A proline flanked by two leucines gave one loop of this site a hydrophobic surface, beside helices rich in arginine and lysine. The site belonged to an HTH hxlR-type domain-containing protein from Actinomycetes, and the binder was a nanobody. All structures and binding changes described here were predicted by computation, and none was observed in an experiment.

Target sequence: MTRSRAHDPNVCGVTAAIAVIDGKWKTGVLWLLESGPQRPGELRRKLPGLSEKVLTQALREMVEDGLVHREVHDVLPLKTVYSLTDFGRELSELLGPLSDWGHRRLERLAAS

Starting nanobody, numbered sequentially rather than by an antibody scheme: EVQLVESGGGVVQPGGSLRLSCAASGFDVEYSDLYWYRQAAGIERELIASIDTFGIILYVDSVKGRFTISRDNSENTMYLQMNSLRAEDTGLYYCAKYNMDAPNDDENPRYNRYWGQGTLVTVSS

This is the structural model for those sequences.
Amino acid sequence: MTRSRAHDPNVCGVTAAIAVIDGKWKTGVLWLLESGPQRPGELRRKLPGLSEKVLTQALREMVEDGLVHREVHDVLPLKTVYSLTDFGRELSELLGPLSDWGHRRLERLAAS
Amino acid sequence: EVQLVESGGGVVQPGGSLRLSCAASGFDVEYSDLYWYRQAAGIERELIASIDTFGIILYVDSVKGRFTISRDNSENTMYLQMNSLRAEDTGLYYCAKYNMDAPNDDENPRYNRYWGQGTLVTVSS
Repeated sequence: MTRSRAHDPNVCGVTAAIAVIDGKWKTGVLWLLESGPQRPGELRRKLPGLSEKVLTQALREMVEDGLVHREVHDVLPLKTVYSLTDFGRELSELLGPLSDWGHRRLERLAAS
Repeated sequence: EVQLVESGGGVVQPGGSLRLSCAASGFDVEYSDLYWYRQAAGIERELIASIDTFGIILYVDSVKGRFTISRDNSENTMYLQMNSLRAEDTGLYYCAKYNMDAPNDDENPRYNRYWGQGTLVTVSS
């Protein structure tokens, strides 16, 4: 199943970038993975309120979008580890300045 | 509450077939890593098959080509089709689910799984 098939894929790059971080949890996952590879239970414990289903859905989408790499150690017992791809790290770095801008917006709203 | 209920075990002759079912509740089989284990008398439970959240399936060599793991998300059930059964396949068969809430560093799958009660498979002539 293609994601958002109804919309024109030739939309500007900003719209394409926003589409891959759409949702409550994906920016948090990106942030956590900046510090290195993590197992899914580790991610869940660091994101309070995140259900197993929602985390699994988010990770599946992020792997499909090329932001996250899923490594399965083919030894018994199985281990699954998630890490950022180069492409995912590029996106994560771009979110820093965006977050700074967002904090300034929040300060402006509070000063009103 | 997470629950797993195995069924389909029984007595079968060598070369025969059985299909085991693992009915799940309290979680969706689509979004979980799932396993089949078996336990012969006097030995530790052993992993024999797994299916992960990406649909990647692994088997131990002793069952590869004879056993097939699958899941039906609409029925919230996992299956193990066992063909060409041998006397050495006799044992108690368990389905299991990865316990994502267990400490991440606990590498012992015996303790970081939710387990069913088991269903007995006996292969005898």

In the starting model, the nanobody's CDR1 and CDR2 met the target helix around R60, CDR3 reached target R39 through R45, and several side chains bordered the target's L76-P77-L78 loop. Each step was compared with the incumbent, the best design up to that point.

The first replacement, R113->L in CDR3, was predicted to improve binding. The arginine had only grazed target P77, whereas leucine packed against it, plausibly a better match for the nonpolar ring. Binder Y35 also settled on P77, and binder D106 gained salt bridges to target R39 and K79. L113 was carried forward.

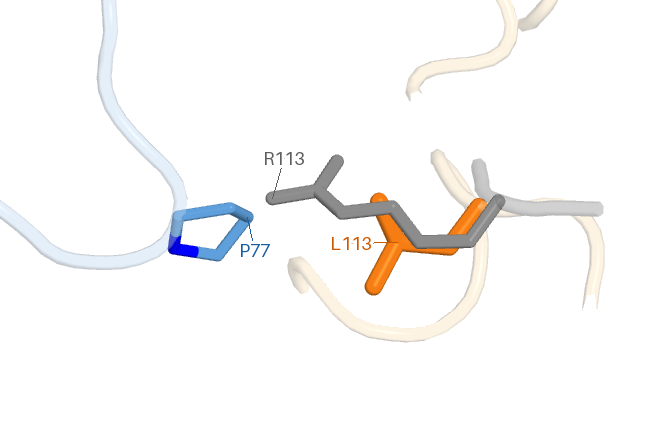
R113->L beside target P77, with the old side chain in gray, the new one in orange and the target in blue. Each close-up shows one of several predicted models, with close polar atoms joined by dashes; the description keeps to bonds found in a majority of the models.

S50->L in CDR2 ranked better and joined the incumbent. Serine had scarcely reached target L78, while the longer leucine rested on it and binder L58 lost its own contact there. Position 50 may have been the better place from which to cover this hydrophobic side chain.

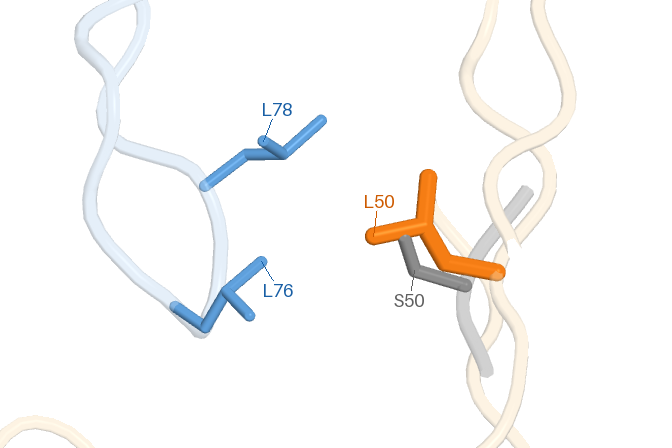
S50->L with target L76 and L78.

Y31->R in CDR1 was strongly disfavored by the calculation. Tyrosine had lain across target K53, T56, Q57 and R60. Arginine packed only on T56 and hydrogen-bonded to Q57, and it brought a positive charge close to R60, making repulsion a likely cause.

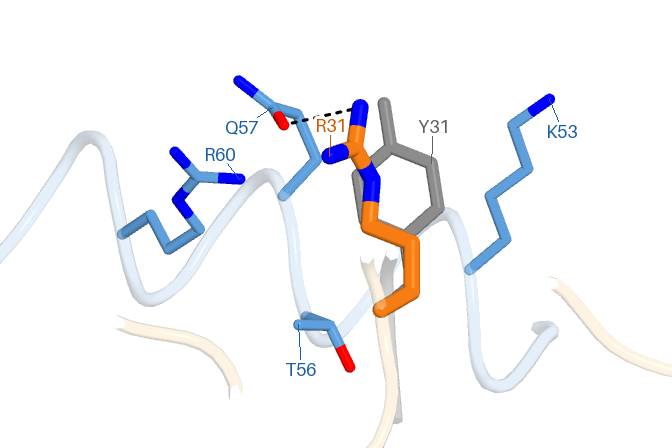
Y31->R with target K53, T56, Q57 and R60.

F54->I in CDR2 was predicted to destabilize the complex. Phenylalanine had spanned target R60, V63 and R70, but isoleucine reached only R70. A broad ring probably suited this surface of valine and arginine side chains better than a shorter, branched group.

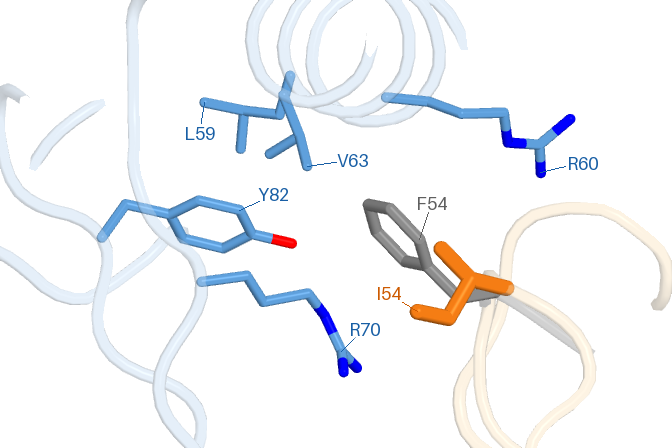
F54->I with target L59, R60, V63, R70 and Y82.

A102->I and N104->Y, made together in CDR3, were predicted to stabilize the complex, and both were kept. Position 102 only brushed target R45 before and after. Tyrosine gave up the asparagine's hydrogen bond to target R39, but packed on both R39 and K79 and hydrogen-bonded to the P77 backbone. The contacts pointed to Y104, although this step alone could not divide the credit.

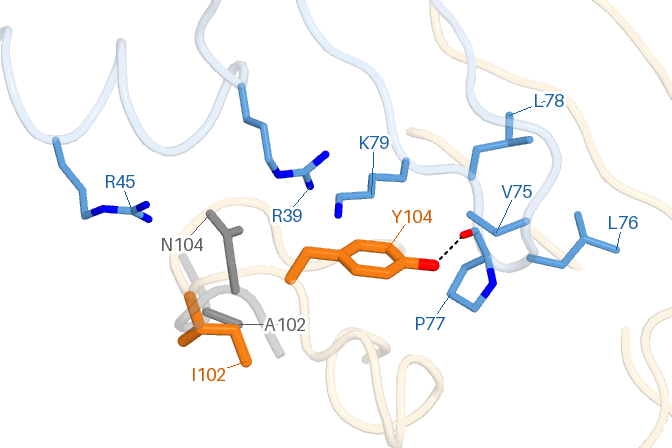
N104->Y and A102->I with target R39, R45 and the loop from V75 to K79.

The pair D33->N in CDR1 and M100->G in CDR3 ranked worse. Position 33 stayed at the fringe of target L78. Methionine had nestled among target P40, G41, R44 and E52, with a backbone hydrogen bond to R45, and glycine left only faint contact with G41 and R45. Emptying that space was the likelier cause, though neither replacement was tested alone.

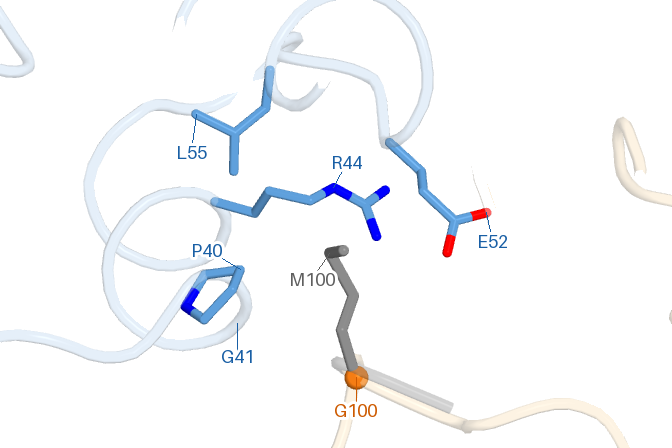
M100->G with target P40, G41, R44, E52 and L55.

Y104->V was predicted to impair binding. Valine still packed on target R39 but lost K79 and, lacking a hydroxyl, the hydrogen bond to the P77 backbone. This single replacement supported the view that tyrosine's reach and polar tip were useful here.

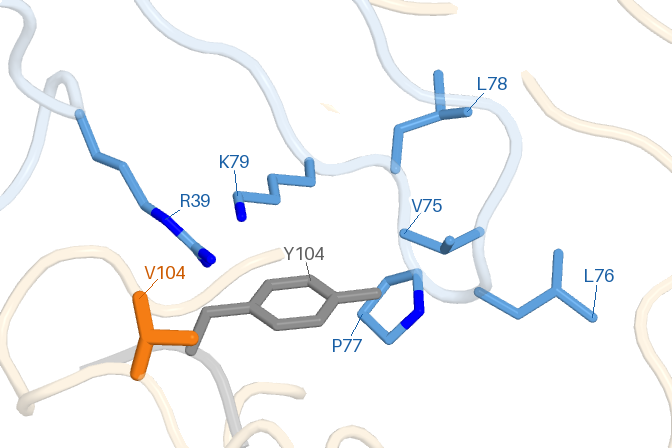
Y104->V with target R39 and the loop from V75 to K79.

The next step combined P103->Q and P109->F in CDR3, and the calculation disfavored it. Position 103 remained marginal to target R45, and phenylalanine packed on target P77 as proline had. Contacts around that loop shifted, however: binder L47, L50 and L58 gained packing, while Y35 and Y104 lost their hydrogen bonds to its backbone. Those losses, or a CDR3 loosened by removing prolines, may have outweighed the gains.

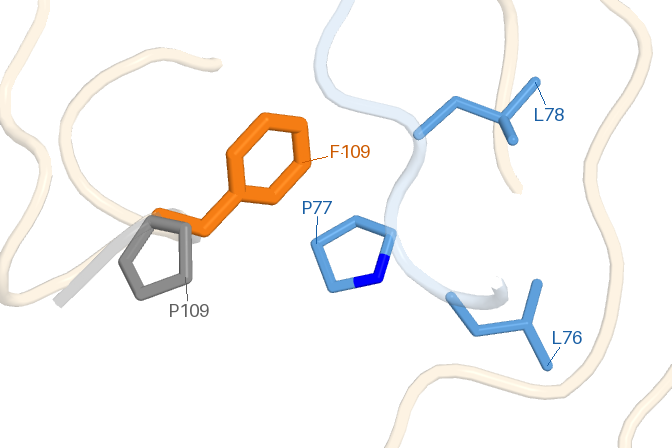
P109->F with target L76, P77 and L78.

With I102->D, the design ranked worse. Aspartate formed no salt bridge with target R45, staying as peripheral as isoleucine. Although new contacts appeared elsewhere, binder Y104 lost its hold on target R39, P77 and K79, so the cost may have been indirect.

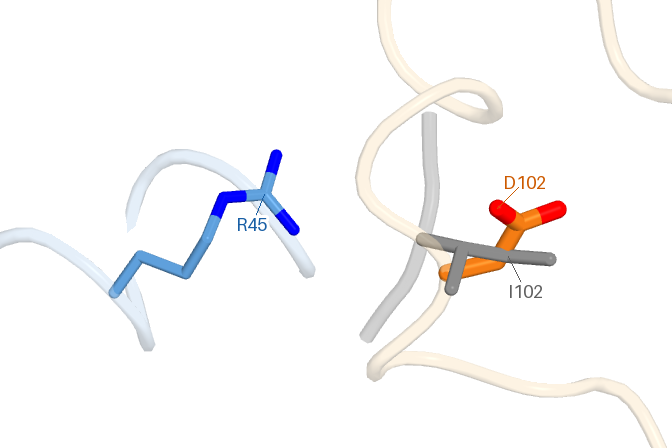
I102->D beside target R45.

F54->L together with I102->L was predicted to destabilize the complex. L54 retained target R60 and R70 but lost V63, while position 102 still hardly met target R45. This fitted a preference for phenylalanine at 54, without ruling out a cost from L102.

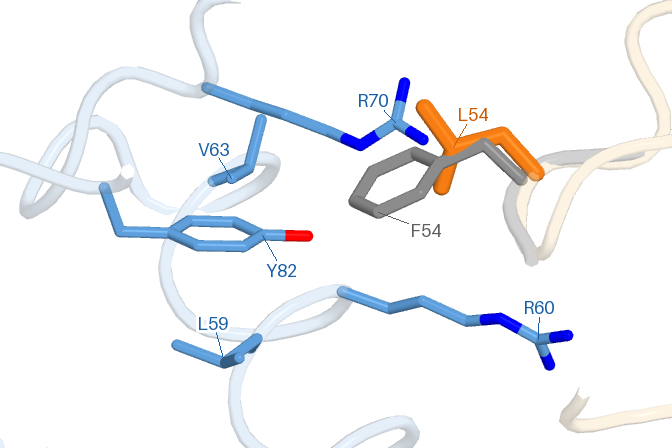
F54->L with target L59, R60, V63, R70 and Y82.

Y35->I, at the end of CDR1, was disfavored by the calculation. Tyrosine had packed on target P77 and hydrogen-bonded to the L78 backbone. Isoleucine, shorter and wholly nonpolar, only skimmed P77, and binder Y104 also lost its bond to that loop's backbone. Hydrophobic character alone seemed insufficient here.

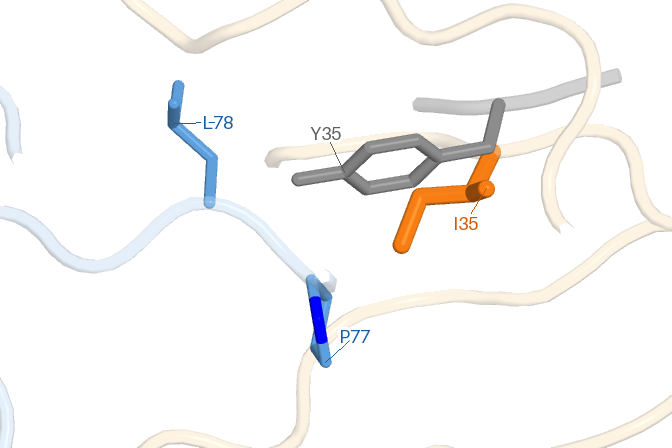
Y35->I with target P77 and L78.

Combining Y35->W with F54->I ranked far worse. Tryptophan packed on target P77 and L78 but lacked the tyrosine's hydrogen bond, and I54 again lost target R60 and V63. Since F54->I alone had cost less, albeit on an earlier incumbent, tryptophan probably added to the penalty.

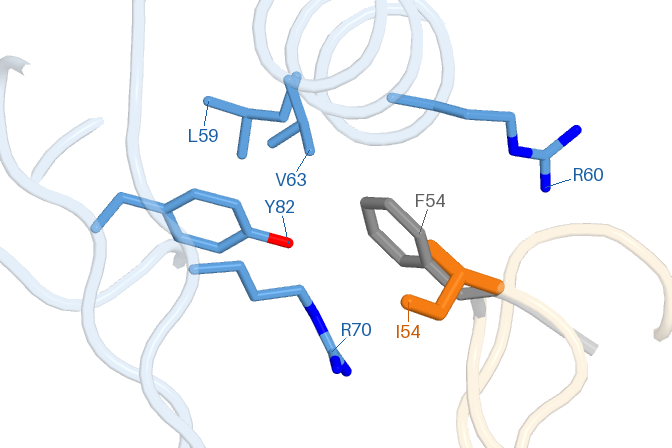
F54->I, from the paired replacement, with target L59, R60, V63, R70 and Y82.

D52->L in CDR2 was predicted to impair binding severely. Leucine preserved packing on target L78 but removed the salt bridge to target R70. Binder T53 gained hydrogen bonds to R70, while binder E30 and Y31 lost contacts with target R60. Neutral hydrogen bonds were apparently a poor substitute for a negative charge beside R70.

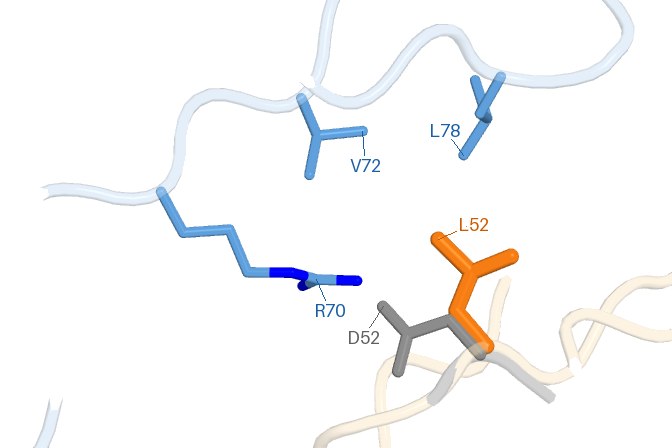
D52->L with target R70, V72 and L78.

I102->R left the ranking essentially unchanged, and the incumbent stayed. Like isoleucine, arginine made only glancing contact with target R45, which may explain why their like charges carried no evident cost.

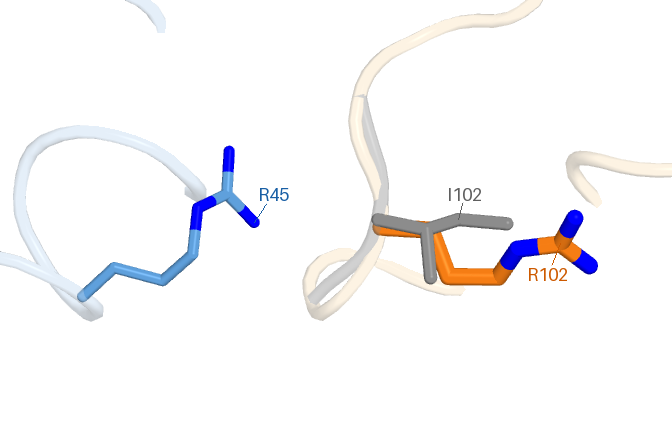
I102->R beside target R45.

I102->Q was neither favored nor disfavored by the calculation, so isoleucine remained. Glutamine sat at the same margin of target R45 and altered no other contacts, consistent with a side chain largely outside the interface.

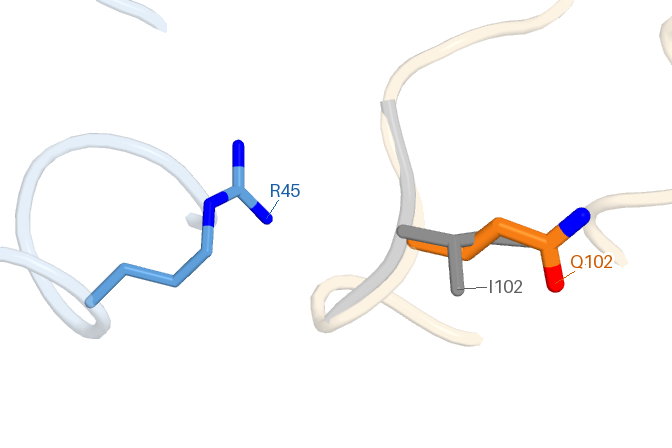
I102->Q beside target R45.

Y31->S ranked about level with the incumbent and was not adopted. Serine kept packing on target K53 and the backbone hydrogen bond to T56, but gave up the ring's other contacts. Binder D28 gained packing and a salt bridge with K53, perhaps in compensation. The ring thus appeared dispensable, suggesting that the earlier arginine had suffered mainly from its charge.

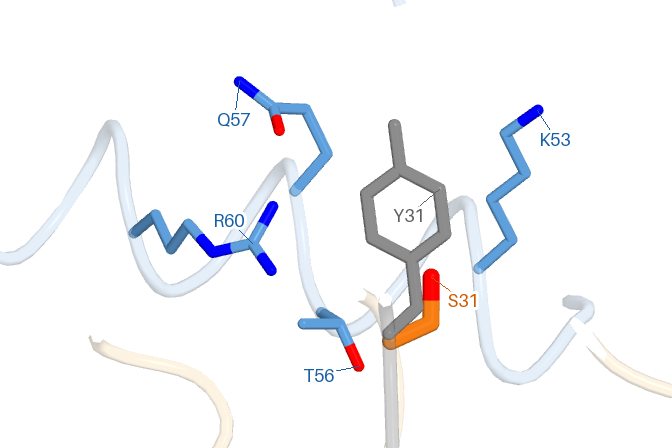
Y31->S with target K53, T56, Q57 and R60.

The best design overall carried S50->L, A102->I, N104->Y and R113->L. It ranked far better than the starting nanobody, and its interface was predicted with confidence.

Final sequence: EVQLVESGGGVVQPGGSLRLSCAASGFDVEYSDLYWYRQAAGIERELIALIDTFGIILYVDSVKGRFTISRDNSENTMYLQMNSLRAEDTGLYYCAKYNMDIPYDDENPRYNLYWGQGTLVTVSS

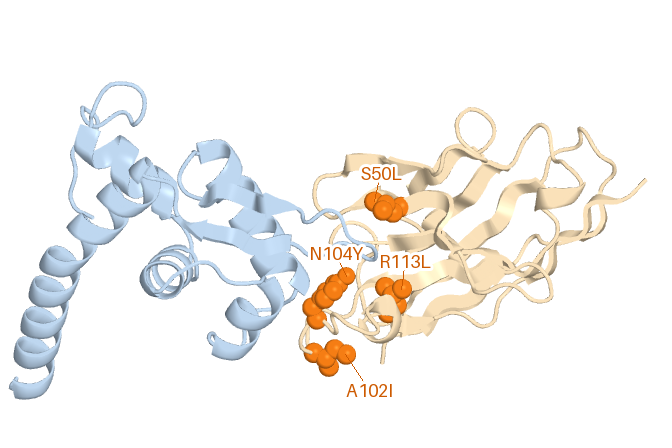
The whole final complex, with the target in pale blue, the binder in pale orange and the side chains that differ from the start as orange spheres.

Against this target, the predictions favored a binder that covered the L76-P77-L78 loop with nonpolar side chains while also hydrogen-bonding to its backbone. Leucines at binder positions 50 and 113 supplied packing, and tyrosines at 35 and 104 supplied both packing and hydrogen bonds. Away from the loop, the predictions favored phenylalanine at 54 across target R60, V63 and R70, and a negative charge at 52 opposite R70. A long hydrophobic side chain at 100, near target P40 and R44, was probably preferred too, though that evidence came from a paired replacement.

Binder position 31 tolerated serine, and position 102 accepted arginine or glutamine about as well as isoleucine. The choices to avoid, by the calculation, were a positive charge at 31 near target R60, a hydrophobic substitute for D52, aspartate at 102, and smaller aliphatic side chains in place of the rings at 35, 54 and 104.